# Building a minibinder around a proline in a UPF0033 protein

A proline sits in a loop of the target, a bacterial UPF0033 domain-containing protein, flanked by a cysteine and a methionine. Its ring forms part of a nonpolar patch, with charged and polar side chains on the helices nearby. The starting minibinder, 69 residues long, meets this site with its first two helices.

Target sequence: MDEEIKSKIDLRGVICPMNFVKTKLALEELAQGERLEVILDEGDPMLNVPRSLTAEGHRIVRVEPFDETSEQFRVVVEKG

Starting binder sequence: SRRAYLEEMIEIFEKAERREDLAESLIRQLLIGGPPEMRRIIKENSGKSIMTIIKILKNFTIRELKALN

Computed backbone of the complex, before any changes:
Amino acid sequence: MDEEIKSKIDLRGVICPMNFVKTKLALEELAQGERLEVILDEGDPMLNVPRSLTAEGHRIVRVEPFDETSEQFRVVVEKG
Amino acid sequence: SRRAYLEEMIEIFEKAERREDLAESLIRQLLIGGPPEMRRIIKENSGKSIMTIIKILKNFTIRELKALN
């Protein structure tokens, strides 16, 4: 049971800025300290989305490969 | 698809016209990793208000969508 994660969103195949905007809007539905899990493609999404979330006051709690290919990543974000 | 992407971008720009905080975030994200043409538009209009830049980006995106027809 994923009691730590309040909400999950899959952003594989979603490019900038849509990936960030969707993450931002999903975080607005959460209370401070609650966590969102986001799946992002490698490359520009992983470079830009976590950086932008940190700049807006959120905390990146975990980053781990989604599977053995390391072409996608599971990112857990805590609402700041 | 290209059409679905452009339609979704227009919807987001329309939301940004009503939310200055979203407009600011969107402009920052587009400068970091947005399409080159949109980055160019933002830089060319840097002396204008955020809301004016959003309208210019929306109109550009509408033209791109119409060009698919």
């Amino acid at each position: 049971m994923d009691e730590e994660i309040k909400s999950k969103i899959d952003l594989r195949g979603v490019i900038c800025p849509m990936n960030f905007v969707k993450t931002k809007l999903a975080l607005e539905e959460l209370a401070q300290g609650e966590r969102l899990e986001v799946i992002l493609d490698e490359g520009d999404p992983m470079l830009n989305v976590p950086r932008s979330l940190t700049a807006e006051g959120h905390r990146i709690v975990r980053v781990e490969p989604f599977d053995e290919t390391s072409e996608q990543f599971r990112v857990v974000v805590e609402k700041g | 698809s290209r059409r679905a992407y452009l339609e979704e971008m227009i919807e987001i720009f329309e939301k940004a016209e009503r939310r200055e905080d979203l407009a600011e975030s969107l402009i920052r994200q587009l400068l970091i990793g947005g399409p080159p043409e949109m980055r160019r538009i933002i830089k060319e209009n840097s002396g204008k208000s955020i809301m004016t830049i959003i309208k210019i980006l929306k109109n550009f995106t509408i033209r791109e969508l119409k060009a698919l027809n």

Every structure and binding effect here is a computational prediction, and none was measured. Each design adds substitutions to the baseline, meaning the best design so far.

## The lysines of the target helix

What happens when E8A+L22A trims one binder side chain in helix 1 and another in helix 2?

Result: A large predicted loss. In the baseline, binder E8 lies against target M18 and forms a salt bridge with target K22, while binder L22 rests on target K24. Alanine has neither the charge nor the reach for these roles, which may be why the design cannot be reliably placed on the target.

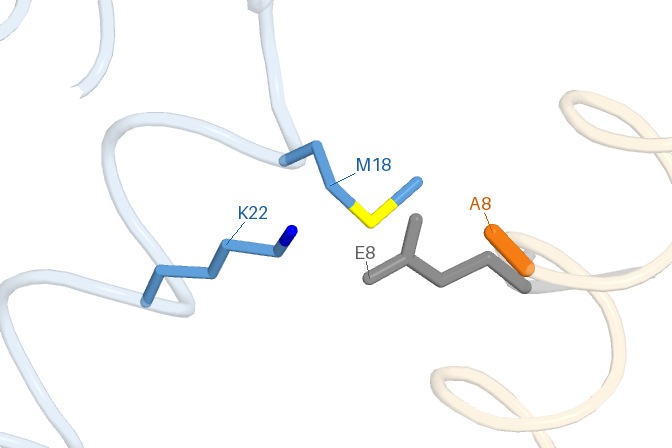
E8A is overlaid on the baseline pose, with the old side chain in gray, the new one in orange, and target M18 and K22 in blue. Only one of the repeated predictions is pictured each time, with dashes for its possible hydrogen bonds; the text goes by what most predictions agree on, which may be fewer bonds.

How do larger nonpolar residues fare at the same positions, in E8L+L22I?

Result: This pair is predicted to diminish binding sharply, and no dependable binding arrangement emerges. Leucine could in principle pack with target M18, but it cannot pair with a lysine's charge. Isoleucine branches closer to the backbone than the leucine it replaces, so lost charge and altered shape are both suspects.

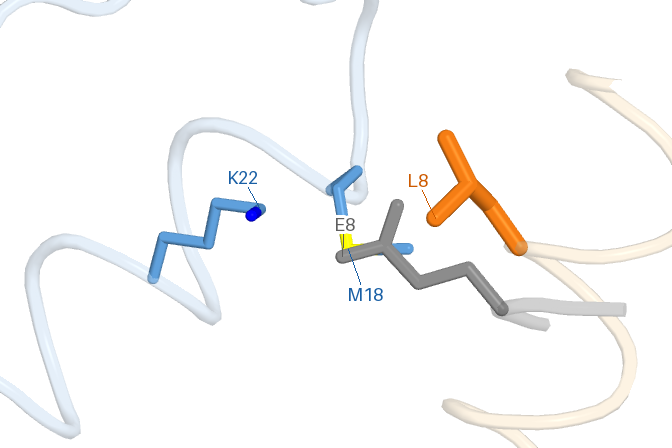
E8L is shown beside target M18 and K22.

## Helix 2 and the proline loop

What do aromatic rings do in binder helix 2, as in L26W+Q29H?

Result: They bring a large predicted loss. Binder L26 and Q29 both touch target P17 in the baseline, and Q29 also meets target F20 and hydrogen-bonds to target S52. Rigid rings may fit this space poorly, though the new placement is too uncertain to show it.

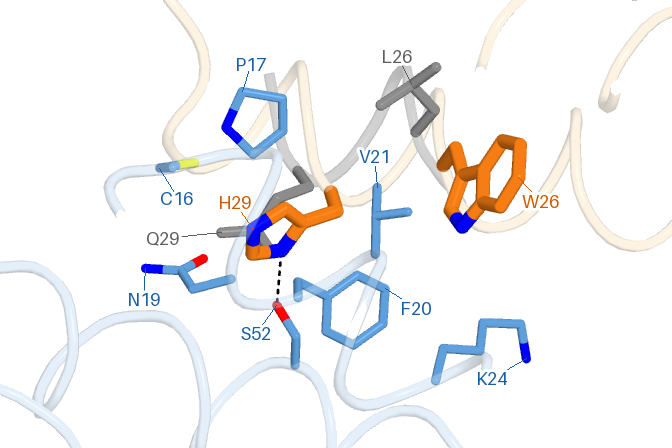
L26W and Q29H appear among target residues including P17, F20, V21 and S52.

And if tryptophan goes one turn farther along, in R28V+Q29W?

Result: Predicted binding falls steeply, leaving no trustworthy model of the complex. Valine cannot make the salt bridge that binder R28 forms with target E56. Tryptophan is also much bulkier than glutamine and is unlikely to reproduce its hydrogen bond to target S52.

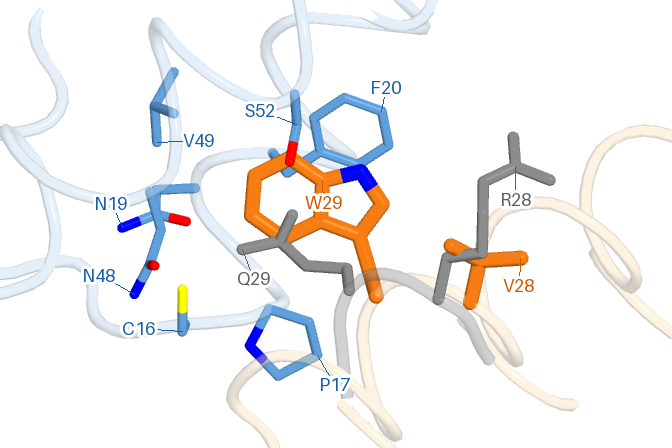
R28V and Q29W are drawn with target residues including P17, F20, N48 and S52.

What follows from L30I+G33S, in helix 2 and the loop after it?

Result: A predicted gain, and this design becomes the baseline. Binder I30 touches target P17 as leucine does. Where glycine only grazes target C16 and N48, binder S33 settles against both, and binder R19 no longer lies near the like charge of target K24. Serine may be filling a small gap, but its share cannot be separated from that of isoleucine.

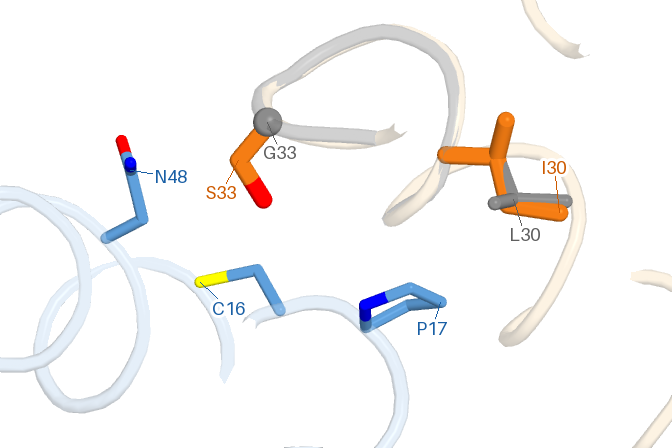
L30I and G33S are shown with target C16, P17 and N48.

How does the new baseline respond to R19K+Q29M, which alters the loop before helix 2 and the helix itself?

Result: The pair is predicted to diminish binding. Binder K19 preserves arginine's salt bridge with target E28. Binder M29 still meets target P17 and F20 and reaches C16 and N48 as well, but the hydrogen bond to target S52 is gone. One reading is that broader packing does not repay the loss of a well-placed polar group.

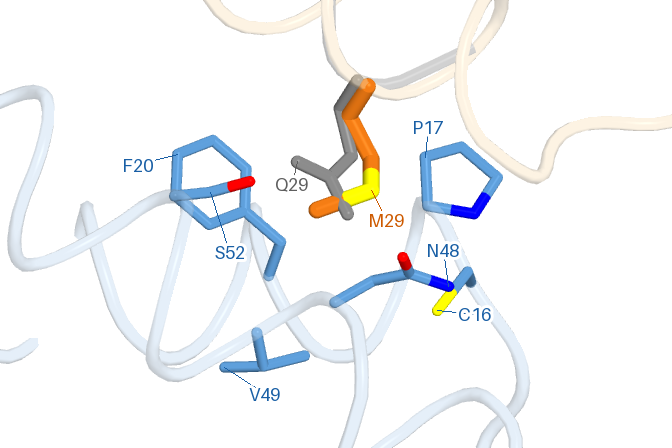
Q29M appears with target residues including C16, P17, F20, N48 and S52.

## The helices behind the interface

What about placing glutamates in binder helices 3 and 4, with K43E+T52E?

Result: This is predicted to boost binding, and both substitutions join the baseline. Neither position holds a steady contact with the target before or after, and binder R19 returns to the vicinity of target K24, so the contacts do not explain the gain. A more negative overall charge or an effect on the binder's fold might contribute.

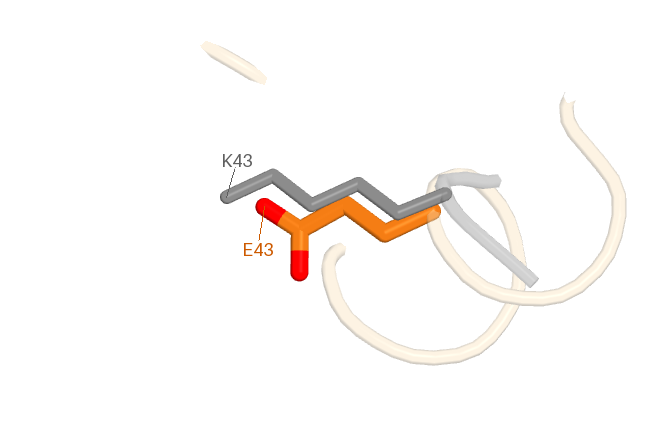
K43E is shown with no target residue near enough to draw.

## Around the target's phenylalanine

What comes of two flexible methionines, introduced by I30M+S33M?

Result: The predicted loss is large. Binder M30 keeps the contact with target P17, and binder M33 adds target P17 and F20 to serine's partners, C16 and N48. Meanwhile binder L26 loses its hold on target P17. The longer side chains may crowd the proline loop, a reminder that touching more residues need not mean fitting better.

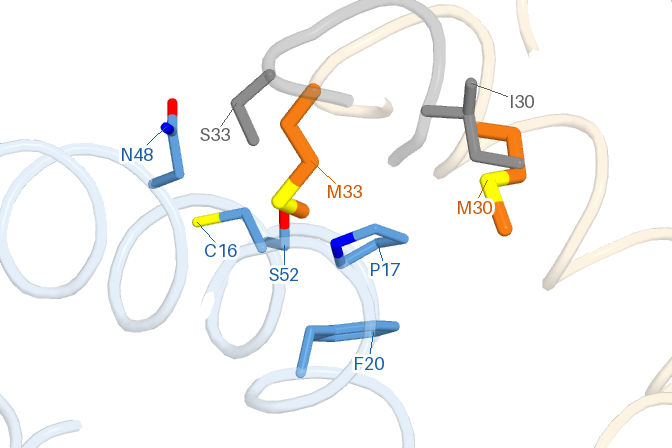
I30M and S33M are drawn with target C16, P17, F20, N48 and S52.

Suppose Y5F+S25N removes a hydroxyl in helix 1 and puts an amide in helix 2. What then?

Result: Binding is predicted to diminish greatly. Binder F5 rests on target I15 as tyrosine does. Binder N25 retains serine's hydrogen bond to target E56 and adds one to target K24, but gives up packing with target F20. Binder I32 also parts from target N48. Accommodating the amide may disturb helix 2, although Y5F could share the blame.

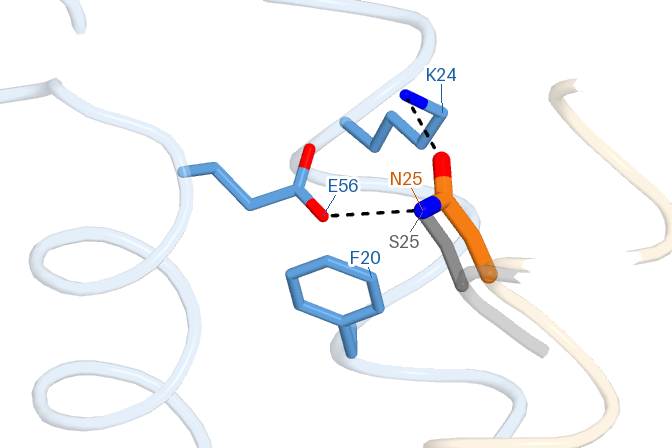
S25N appears beside target F20, K24 and E56.

How does S25Q+I32Y fare, with a longer amide and an aromatic ring in helix 2?

Result: Another large predicted loss. Binder Q25 keeps serine's contacts with target F20, K24 and E56 and adds a hydrogen bond to that lysine. Binder Y32 leaves target N48 and only brushes target R51, while binder S33 trades packing on target N48 for a hydrogen bond. Extra hydrogen bonds may bring little here, since polar groups must give up water to form them.

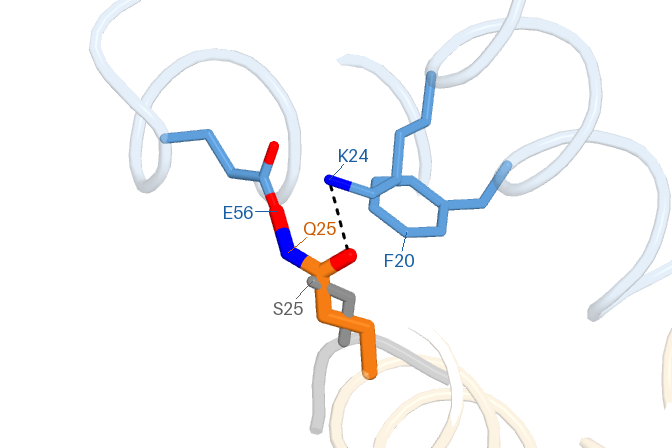
S25Q is shown with target F20, K24 and E56.

What is the effect of R28H+Q29M+S33F, spanning helix 2 and the following loop?

Result: Predicted binding drops heavily, and the binder's position becomes uncertain. Histidine is shorter than arginine and mostly neutral, making it a poor partner for target E56. Methionine cannot replace glutamine's hydrogen bond to target S52, and phenylalanine may be too large for serine's place beside target C16 and N48.

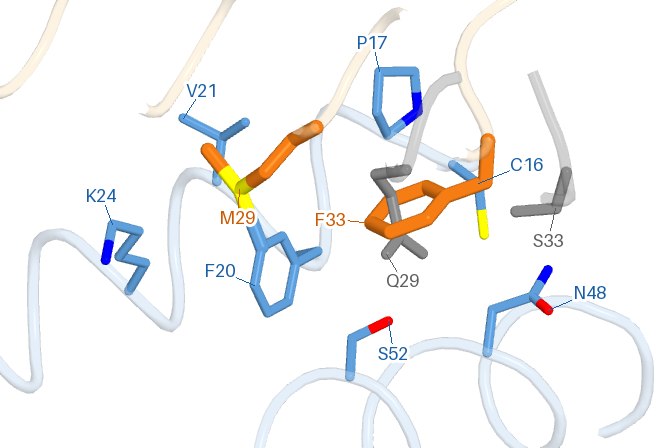
Q29M and S33F appear among target residues including C16, P17, F20, N48 and S52.

## Helix 1 and its surroundings

Which way does E14K+M38F, in binder helices 1 and 3, move the prediction?

Result: Predicted binding is essentially unchanged, and the baseline stays as it is. Neither position engages the target steadily with either side chain, which is consistent with the tolerance of a charge reversal and a new ring.

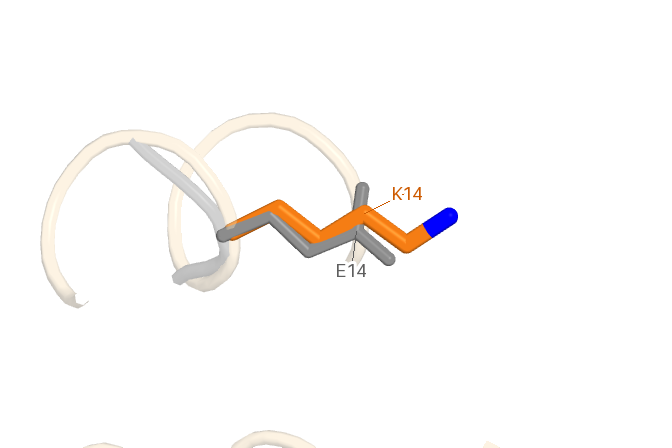
E14K is shown without target residues, as none lies close enough.

What does Y5W+E8L+R19E do to helix 1 and the adjoining loop?

Result: It gives a large predicted loss, with no reliable placement on the target. Binder E8 and R19 form salt bridges with target K22 and E28 in the baseline. Leucine cannot make the first, and glutamate would repel its partner in the second. Tryptophan also enlarges the ring that normally rests on target I15, so several causes are plausible.

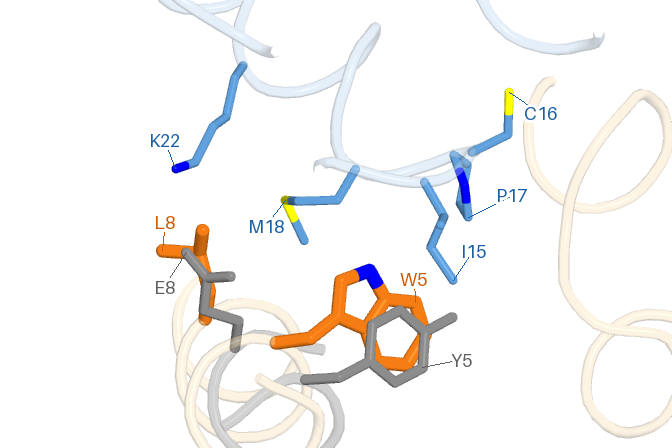
Y5W and E8L are drawn with target I15, C16, P17, M18 and K22.

And what does M9W+E20L+L26I do across helices 1 and 2?

Result: It is predicted to boost binding, and all three substitutions pass into the baseline. Binder W9 covers target P17 and M18, as methionine does, and position 20 remains without a steady contact. Binder I26 skims target V21 instead of resting on target P17.

Elsewhere, binder L22 gains target L25, and binder R19 is again clear of target K24. Binder E8 stops packing with target M18, and binder I30 with target P17. Tryptophan's broad face generally suits proline and methionine, so it may compensate for the lost packing, but this design does not isolate its effect.

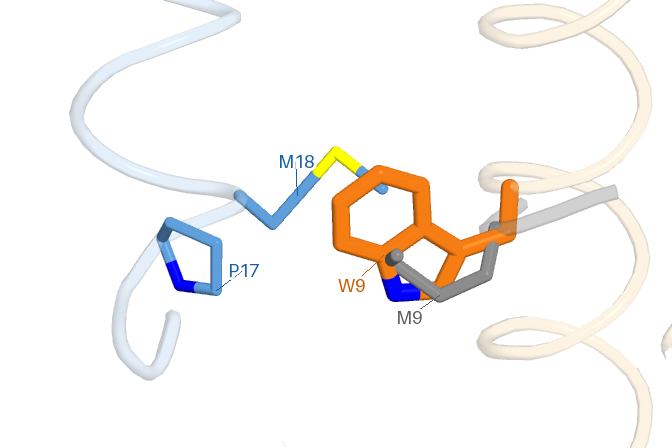
M9W is shown against target P17 and M18.

## The nonpolar patch and its edges

What happens when I26V+I32V shortens two side chains of helix 2 by a carbon each?

Result: A large predicted loss follows. Binder V26 sits more firmly on target V21, and position 32, no longer in steady contact in this baseline, stays that way. Binder Y5 and E8 gain packing with target M18, but binder S25 stops packing with target K24 and binder R28 loses its salt bridge to target E56. The binder may be settling toward helix 1 at the expense of helix 2.

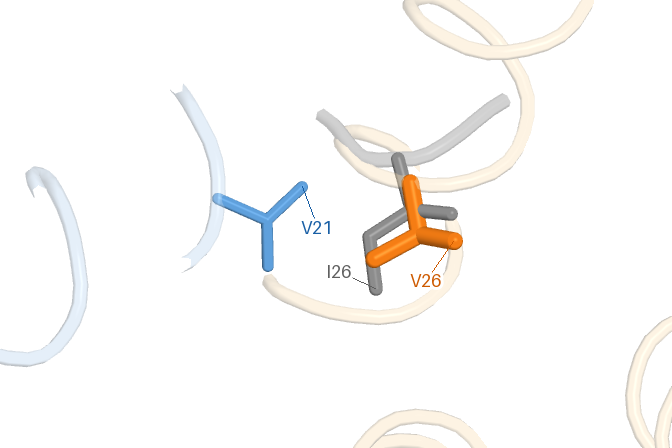
I26V appears beside target V21.

How about I26L+P36E, which restores the original leucine and replaces a proline in binder helix 3?

Result: This combination is predicted to diminish binding markedly. Binder L26 only grazes target V21, like isoleucine, and position 36 has no steady target partner either way. The contacts leave the loss unexplained, though the proline might help set the shape of the binder's backbone.

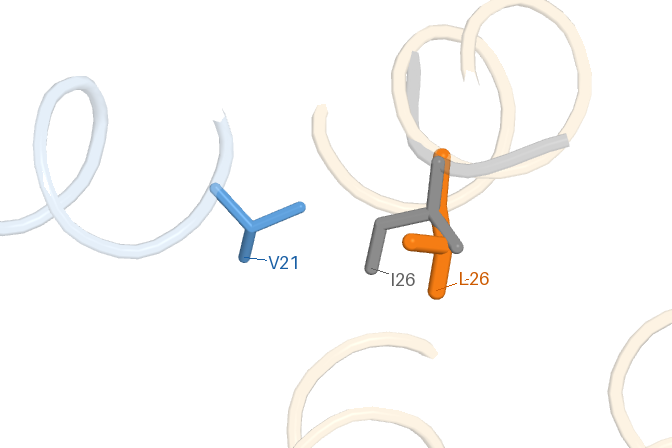
I26L is drawn with target V21.

What if K15M+Q29F+S33L turns three polar binder residues nonpolar?

Result: The predicted loss is severe, and the complex has no dependable arrangement. In the baseline, binder K15 in helix 1 just reaches target L25, and binder S33 now lightly touches target C16, P17 and N48. Binder Q29 has the firmer role, packing with target P17 and F20 and bonding to target S52. Every design that replaces this glutamine fares worse, which suggests that it matters, although it never changes alone.

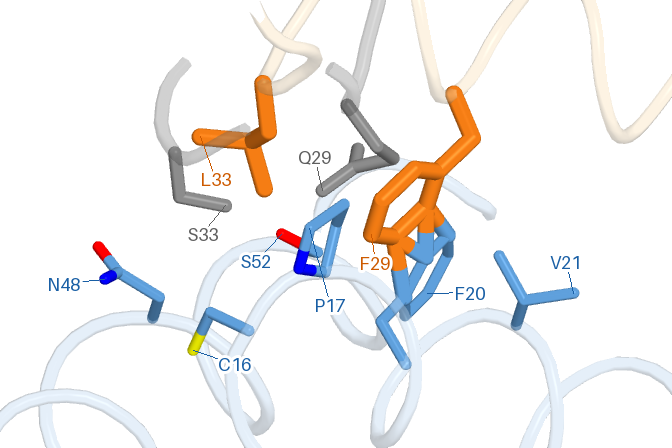
Q29F and S33L are shown with target residues including C16, P17, F20, N48 and S52.

Where does E8P+R19L+I26R lead, with substitutions in both contacting helices and the loop between them?

Result: To a large predicted loss, with the binder's placement unresolved. Neither new residue at 8 or 19 can sustain the salt bridges to target K22 and E28. Proline also tends to disrupt a helix, and arginine at 26 would bring a charge near the nonpolar target V21.

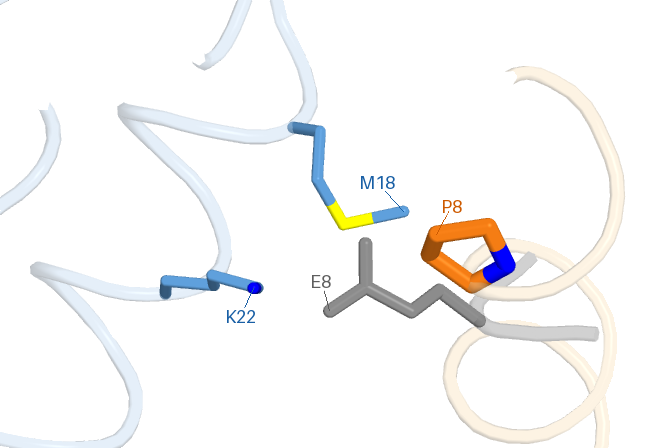
E8P is overlaid on the baseline pose beside target M18 and K22.

What does W9M+I27L+S46K do, restoring methionine in helix 1 while altering helix 2 and a later loop?

Result: Binding is predicted to diminish substantially. Binder M9 still meets target P17 and M18, and positions 27 and 46 have no steady target contact before or after. Yet the binder shifts on the target, and its L22 loses target L25. That contact arrives and departs with W9, suggesting that the ring helps seat the binder, though other substitutions accompany it both times.

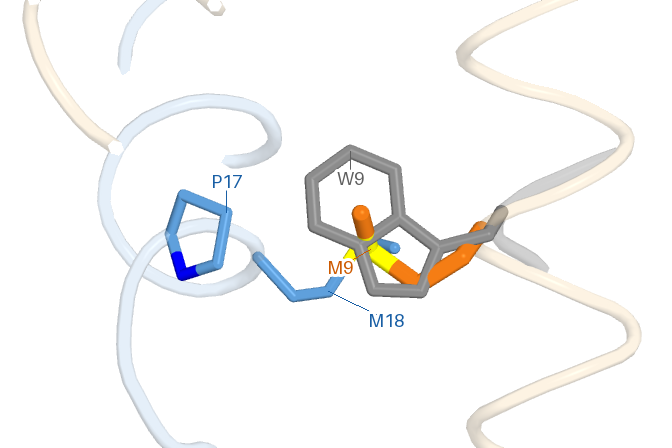
W9M appears with target P17 and M18.

## The whole interface

The best design overall carries M9W+E20L+L26I+L30I+G33S+K43E+T52E. It shows a large predicted gain over the start, and its interface is modelled with confidence.

Final binder sequence: SRRAYLEEWIEIFEKAERRLDLAESIIRQILISGPPEMRRIIEENSGKSIMEIIKILKNFTIRELKALN

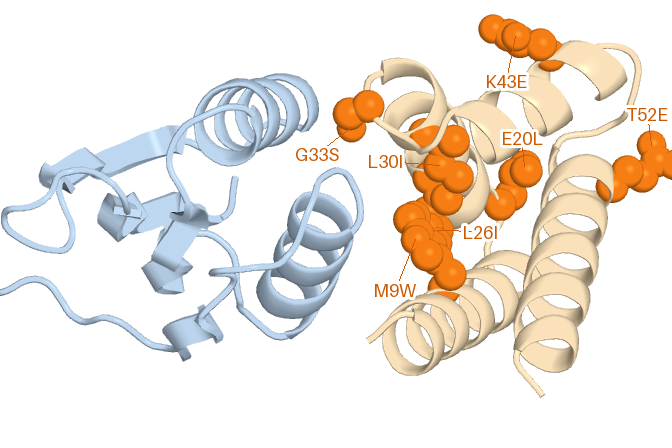
The final complex shows the target in pale blue and the binder in pale orange, with side chains that differ from the start as orange spheres.

So what does this target want from a binder? The predictions favor nonpolar cover for the proline loop and the helix beside it. Binder Y5 lies on target I15, binder W9 on target P17 and M18, binder I12 on target M18 and V21, and binder L22 on target K24 and L25.

Around that patch, they favor specific polar partners. Glutamine at binder position 29 combines packing on target P17 and F20 with a hydrogen bond to target S52, and a small serine at 25 bonds to target E56. An acidic residue at binder position 8 and arginines at 19 and 28 pair with target K22, E28 and E56, respectively.

The predictions disfavor designs that remove those salt bridges, replace binder Q29, put amides at binder position 25, or add bulk at 33, even when new contacts appear. Because the substitutions come in groups, these preferences are inferred from combinations, and positions away from the interface can also move predicted binding.